# Editing a nanobody against a molybdate transport regulatory protein

A tryptophan, with its broad, flat ring, sits on a helix at the site explored here, close to a tyrosine and a lysine. The target was the molybdate transport system regulatory protein from Bacteroidota, possibly a single domain of it, and the binder was a nanobody. Every structure and outcome described was computed, and none was measured.

Target sequence: MKKSTVKLKSKLWIEINGIKCFGPGPCTLLELIEETGSISQAAKKMNMSYKKAWEIVSRLNDVTGHQFVLSNTGGEHGGGSHISDKAKEMIRNYQHLQERLQGFLEREEGFIDI

Starting nanobody: QVQLVESGGGLVQAGDSLRLSCAASGRTSDFPAAGWFRQALGKEREFVAVIFLDDDSTYYTDSVKGRFTISRDNAKNTVYLQMNSLKPEDTAVYYCARFREVAGSGSYIANWVDYWGQGTQVTVSS

Modelled complex:
Amino acid sequence: MKKSTVKLKSKLWIEINGIKCFGPGPCTLLELIEETGSISQAAKKMNMSYKKAWEIVSRLNDVTGHQFVLSNTGGEHGGGSHISDKAKEMIRNYQHLQERLQGFLEREEGFIDI
Amino acid sequence: QVQLVESGGGLVQAGDSLRLSCAASGRTSDFPAAGWFRQALGKEREFVAVIFLDDDSTYYTDSVKGRFTISRDNAKNTVYLQMNSLKPEDTAVYYCARFREVAGSGSYIANWVDYWGQGTQVTVSS
């Protein structure tokens, strides 16, 4: 007899020295900055104010001591931005951990018997 | 292709107020942020305040919080710095700035400035 489907969900974030600095929001923001070449465009795509995007990046920089977003030098009008190698590494590592966590939870779904 | 001209500086007494203005000429529609910096004699240029032009939200360095207010008049393409309760430590050349992009805080924020004004001297005597 089949009654219901159980799905386990989680939310993963990273704290450094007790400060929450990385999770789904910051990860998506950095990916969109890389995709669009623009903090402004990335923030707009997320319905996020520019100040909020700036705070996310500033917190990452302050807590880690690394620059996560870099200016594009020498471009037309001198504008635009991209993410650093440190930011790409963080995204990759975060997403890998998310995949492993989700896989574990899926294997444990039978533990919740309803 | 943006020029920034500051005005409103001068010599005042401690406790006085001043309002600085920064008029921009040229196209500024691509600049999501505007700010004020200052440089005291013999020191590095330091961040004072920023306004984000999408919603007029603001951020201030700790030493001026509660005393200084950054604002703008979009119709006049002008950014202001209202400076109240001035102290001798506020003596500096004040520069306005415009950003095509801005990330980071502290000493790194100046690296994102695309256009600087020429500066206006503020001197606060005791």
């Amino acid at each position: 007899m089949k009654k219901s489907t159980v799905k386990l969900k989680s939310k993963l974030w990273i704290e450094i020295n007790g400060i929450k600095c990385f999770g789904p929001g910051p990860c998506t923001l950095l990916e969109l900055i890389e995709e669009t070449g623009s903090i402004s465009q990335a923030a707009k795509k997320m319905n996020m104010s520019y100040k909020k995007a700036w705070e996310i990046v500033s917190r990452l920089n302050d807590v880690t001591g690394h620059q996560f977003v870099l200016s594009n030098t020498g471009g037309e009008h001198g504008g635009g931005s991209h993410i650093s190698d440190k930011a790409k590494e963080m995204i990759r590592n975060y997403q890998h951990l998310q995949e492993r966590l989700q896989g574990f939870l899926e294997r444990e779904e039978g533990f919740i018997d309803i | 292709q943006v020029q920034l001209v500051e005005s409103g500086g001068g010599l005042v007494q401690a406790g006085d107020s001043l309002r600085l203005s920064c008029a921009a000429s040229g196209r500024t529609s691509d600049f999501p942020a505007a700010g004020w910096f200052r440089q005291a004699l013999g020191k590095e240029r330091e961040f004072v305040a920023v306004i984000f032009l999408d919603d007029d939200s603001t951020y201030y360095t700790d030493s001026v919080k509660g005393r200084f207010t950054i604002s703008r008049d979009n119709a006049k393409n002008t950014v202001y710095l209202q400076m109240n309760s001035l102290k001798p430590e506020d003596t500096a050349v004040y520069y306005c700035a415009r950003f095509r992009e801005v990330a980071g805080s502290g000493s790194y924020i100046a690296n994102w400035v695309d256009y600087w004004g020429q500066g206006t001297q503020v001197t606060v005597s005791s």

Residues are numbered sequentially along each chain, not by an antibody scheme. Each step altered the nanobody and was compared with the parent sequence, meaning the best design up to that point.

## Tyr59Asp

Tyr59Asp, in CDR2, made predicted affinity fall sharply. The tyrosine had rested against the target's Trp54, and with aspartate the complex could not be modelled reliably. A short, charged side chain was probably a poor substitute for an aromatic ring.

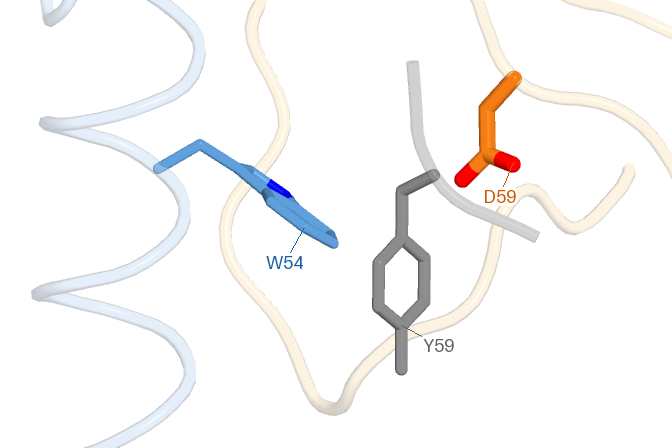
Tyr59Asp beside Trp54, with the old side chain in gray, the new one in orange and the target's residue in blue. Throughout, dashed lines are the polar contacts of just the one model drawn; the discussion ignores those that don't recur across predictions.

## Asp54Lys

With Asp54Lys, also in CDR2, the design ranked far lower. Aspartate had hydrogen-bonded to the backbone of the target's Tyr50, whereas lysine found no lasting partner. A lysine side chain cannot accept such a bond, which may explain the loss. The binder's Pro32 and Phe52 also gave up contacts.

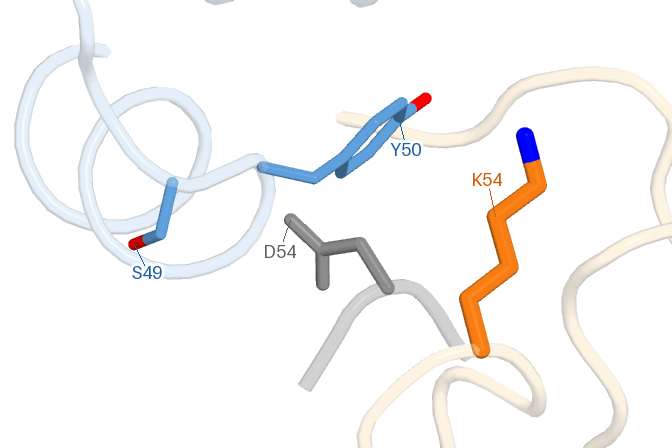
Asp54Lys with the target's Ser49 and Tyr50.

## Asp54Trp and Gly104Leu

Combining Asp54Trp with Gly104Leu, in CDR3, put the design far behind in the prediction. Both original residues had made hydrogen bonds, Asp54 to the target's Tyr50 and Gly104, through its backbone, to the target's Trp54 and Ser58. No dependable binding arrangement emerged, though the previous step suggested that losing aspartate might have been enough.

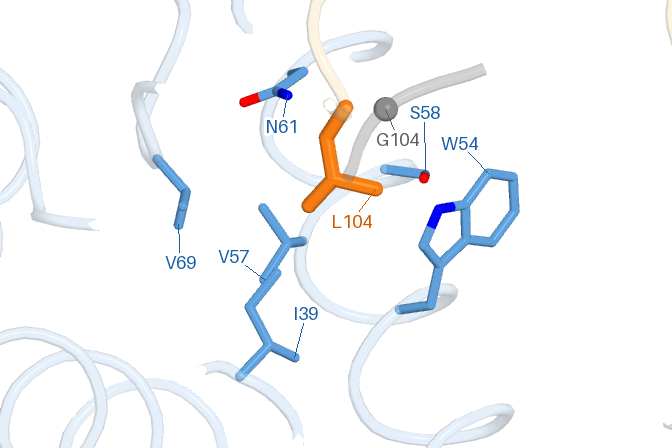
Gly104Leu among target residues including Trp54, Val57 and Ser58.

## Ala103Ile and Asp114His

Predicted affinity decreased with the CDR3 replacements Ala103Ile and Asp114His. Alanine had touched the target's Val69, and isoleucine also reached Ile39, Ala53, Trp54 and Val57. Position 114 had no regular contact in either form. Despite the added packing, the binder's Asp54 lost its hydrogen bond, so extra bulk may have shifted the nanobody.

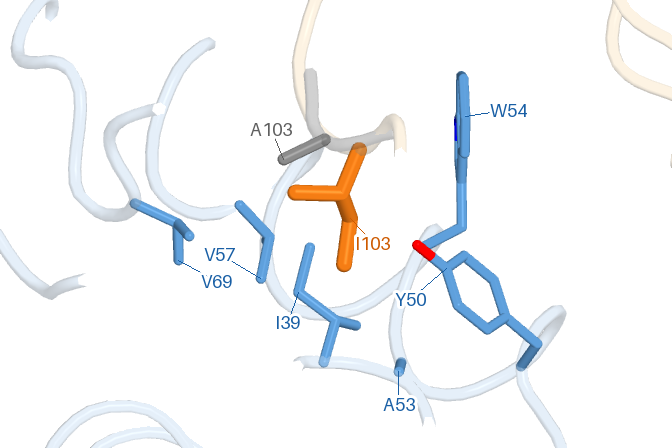
Ala103Ile with target residues including Ile39, Trp54, Val57 and Val69.

## Asp55Tyr

The CDR2 replacement Asp55Tyr was predicted to bind much more weakly. Aspartate had only grazed the target's Ser49, and tyrosine made no consistent contact. The cost seemed indirect, since the neighbouring Asp54 lost its bond to the target's Tyr50 and the binder's Phe52 left the target's Lys51.

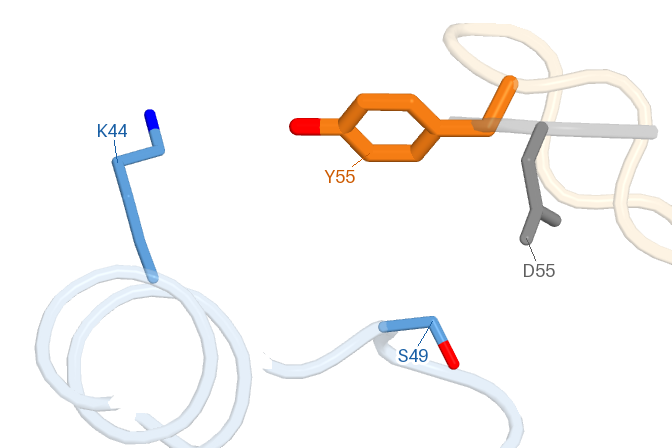
Asp55Tyr near the target's Lys44 and Ser49.

## Pro32Leu

Pro32Leu, in CDR1, ranked lower than the parent sequence. Leucine lay against the target's Tyr50 just as proline had, but the binder's Glu101, Val102 and Ser105 each lost some packing. The larger side chain may have nudged CDR3 without offering a new interaction of its own.

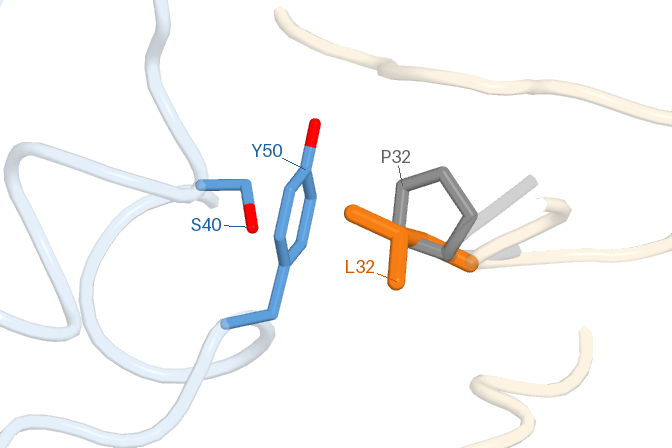
Pro32Leu with the target's Ser40 and Tyr50.

## Thr58Ile

Predicted affinity fell with Thr58Ile in CDR2. The threonine's backbone had hydrogen-bonded to the target's Lys51, which isoleucine merely brushed, and the binder's Asp54 lost its bond too. Because isoleucine has the same backbone atoms, the likely cause was a change in how the loop sat.

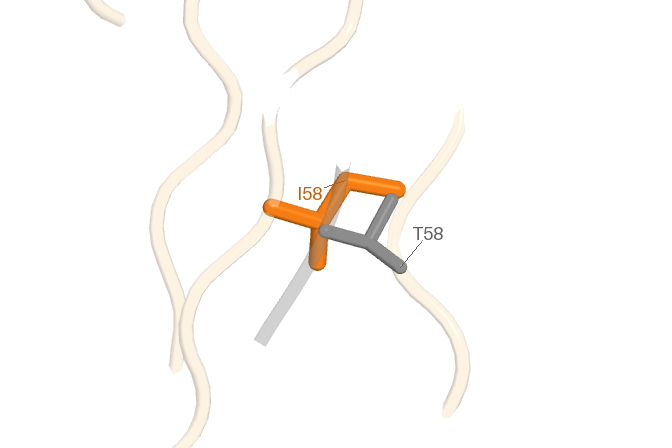
Thr58Ile, with no target residue near enough to be drawn.

## Ser105Arg and Tyr108Glu

Ser105Arg and Tyr108Glu, both in CDR3, raised predicted affinity. Serine had touched the target's Trp54 and hydrogen-bonded to Asp62. Arginine lay along Trp54 and Ser58 and formed a salt bridge with Asp62, while glutamate kept the tyrosine's contact with the target's Gln67. The new charge pair was a plausible source of the gain, although the replacements were not tested separately. This design became the parent sequence.

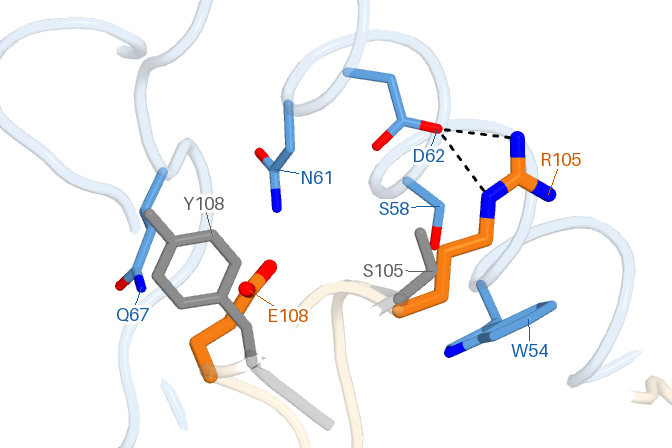
Ser105Arg and Tyr108Glu with target residues including Trp54, Asp62 and Gln67.

## Arg100Lys, Ile109Met and Ala110Leu

Three CDR3 replacements, Arg100Lys, Ile109Met and Ala110Leu, came out ahead in the prediction. At position 100, a hydrogen bond moved from the backbone of the target's Gly78 to that of Glu76. Methionine reached the target's Trp54, which isoleucine had not steadily done, while position 110 stayed out of contact. The binder's Glu108 moved near the target's similarly charged Asp62, normally an unfavorable pairing. No single replacement could be credited, and all three were carried forward.

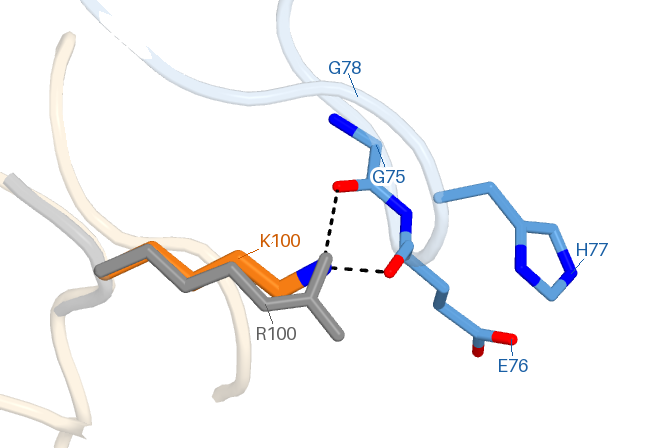
Arg100Lys beside the target's Gly75, Glu76, His77 and Gly78.

## Asp55Tyr, Trp112Ser and Asp114Leu

Together, Asp55Tyr, Trp112Ser and Asp114Leu decreased predicted affinity. In CDR3, Trp112 had covered the target's strand residues Val69, Leu70, Ser71 and Ser81, and serine held none of them. Tyr55 now leaned on the target's Ser49, while Leu114 only skimmed nearby glycines. Losing the large ring probably hurt, but Asp55Tyr had already fared badly alone.

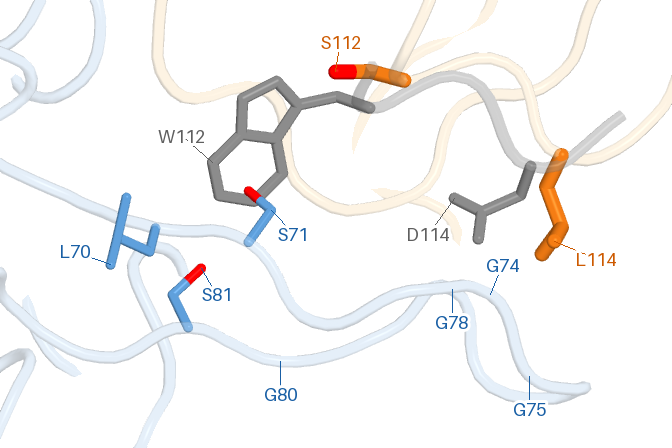
Trp112Ser and Asp114Leu with target residues including Leu70, Ser71, Gly75 and Ser81.

## Asp54Asn, Glu108Val and Trp112Tyr

A design with Asp54Asn, Glu108Val and Trp112Tyr ranked far lower. Asparagine lost the aspartate's bond to the target's Tyr50. Valine removed the like-charge pairing with the target's Asp62 but hardly engaged anything. Tyrosine traded much of the tryptophan's packing for hydrogen bonds to the backbone of the target's Val69 and Ser71. The causes could not be separated, though the result again fitted a preference for aspartate at binder position 54.

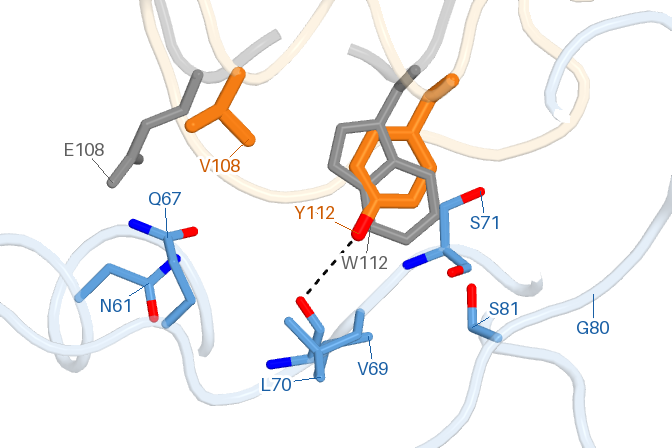
Trp112Tyr and Glu108Val with target residues including Gln67, Val69 and Ser71.

## Gly104Tyr

Gly104Tyr left predicted affinity about level. Tyrosine kept the glycine's backbone bond to the target's Trp54, added one to Ser58, packed against Val57, Asn61 and Gln67, and bonded to the backbone of Phe68 and Val69. There was evidently room for a ring, but the contacts did not explain why it brought no gain. The parent sequence kept its glycine.

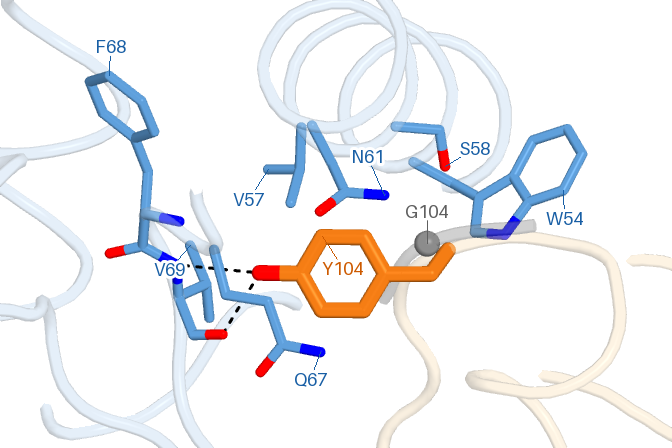
Gly104Tyr among target residues including Trp54, Val57, Asn61 and Val69.

## Phe52Leu and Tyr59Ser

Predicted affinity dropped steeply with Phe52Leu and Tyr59Ser in CDR2. Leucine still touched the target's Tyr50, Lys51 and Trp54, and serine still touched Trp54, but the binder's Asp54 and Thr58 lost their hydrogen bonds. The two aromatic rings may have been holding the loop in position, a job that smaller side chains could not do.

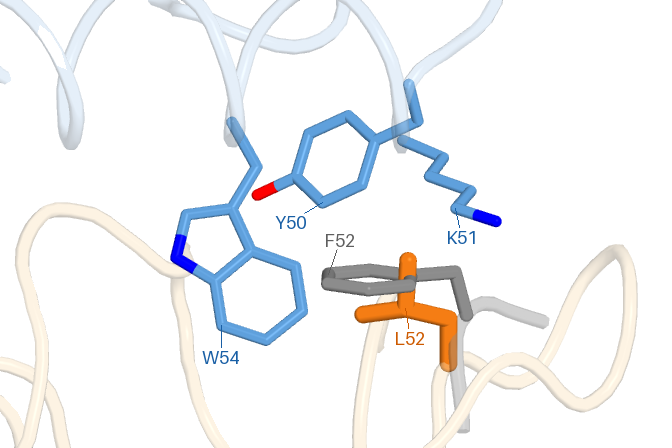
Phe52Leu with the target's Tyr50, Lys51 and Trp54.

## Pro32Asn

Pro32Asn was predicted to bind more tightly. Asparagine preserved the proline's packing against the target's Tyr50 and added a hydrogen bond to Ser40, and the binder's Glu101 and Glu108 gained bonds to the target's Tyr50 and Asn61, respectively. Set beside the earlier leucine, this suggested that the spot suited a compact polar side chain. The design became the new parent sequence.

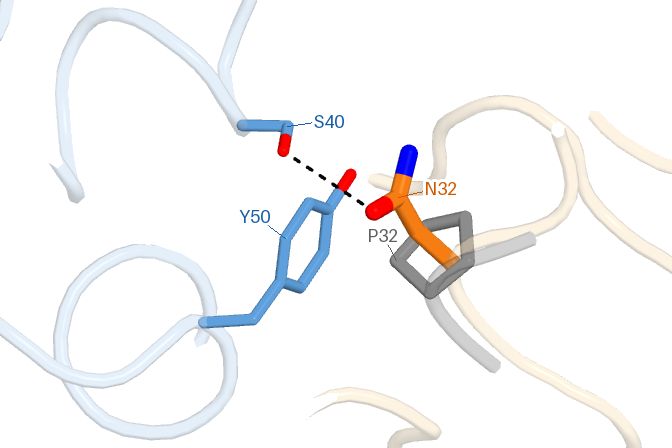
Pro32Asn with the target's Ser40 and Tyr50.

## Arg105Leu

With Arg105Leu, predicted affinity fell a long way. Leucine stayed against the target's Trp54 but lost the contact with Ser58 and the salt bridge to Asp62. As a lone replacement, it supported the inference that packing was insufficient here and that the arginine's reach and charge mattered.

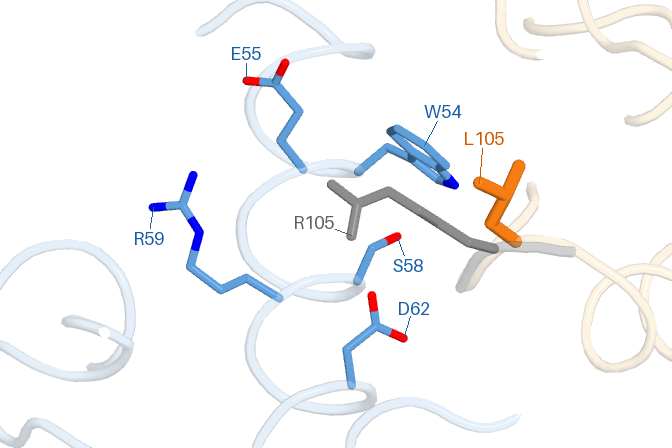
Arg105Leu with target residues including Trp54, Ser58 and Asp62.

## Thr58Glu, Lys100Tyr and Glu101Asn

Thr58Glu, Lys100Tyr and Glu101Asn together came out far behind in the prediction. Position 58 lost its backbone bond to the target's Lys51, and position 100 made only glancing contact before and after. Glu101 had hydrogen-bonded to the target's Ile39, Ser40, Tyr50 and Ser81, whereas the shorter, neutral asparagine held only Ile39. That shrunken network probably contributed, although its effect was not isolated.

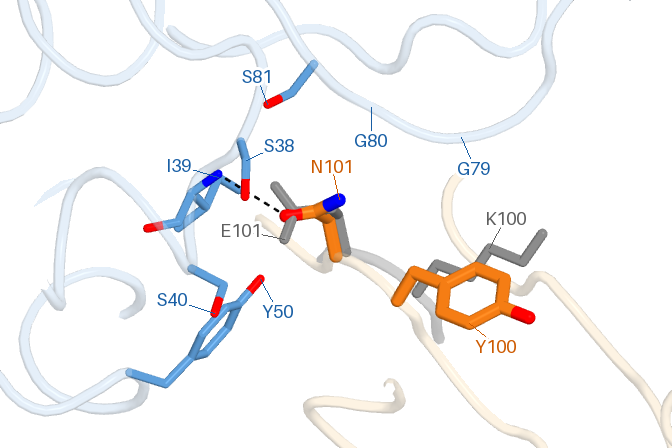
Glu101Asn and Lys100Tyr with target residues including Ile39, Ser40, Tyr50 and Ser81.

## The resulting nanobody

The best design carried Pro32Asn, Arg100Lys, Ser105Arg, Tyr108Glu, Ile109Met and Ala110Leu. Its predicted affinity was far above that of the start, and its interface was modelled with confidence.

Final sequence: QVQLVESGGGLVQAGDSLRLSCAASGRTSDFNAAGWFRQALGKEREFVAVIFLDDDSTYYTDSVKGRFTISRDNAKNTVYLQMNSLKPEDTAVYYCARFKEVAGRGSEMLNWVDYWGQGTQVTVSS

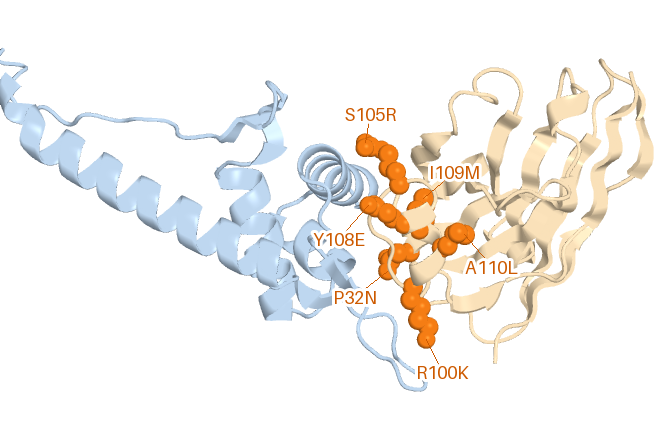
The final complex, with the target in pale blue, the binder in pale orange and the side chains that differ from the start as orange spheres.

## What this target wants from a binder

The predictions favored aromatic side chains at binder positions 52 and 59 against the helix bearing the target's Trp54, and tryptophan at 112 over the strands. Around these they favored well-placed polar partners: Asp54 for the backbone of the target's Tyr50, Thr58 for its Lys51, Asn32 for its Ser40, Glu101 for the region around its Ile39 and Ser81, and Arg105 for its Asp62. The evidence for Phe52, Glu101 and Trp112 came only from combined replacements.

The predictions argued against shrinking those rings, putting leucine at binder positions 32 or 105, and disturbing CDR2, where even the peripheral Asp55 proved sensitive. Larger side chains at 103 and 104 touched more of the target without raising predicted affinity, so added contact alone was a poor guide.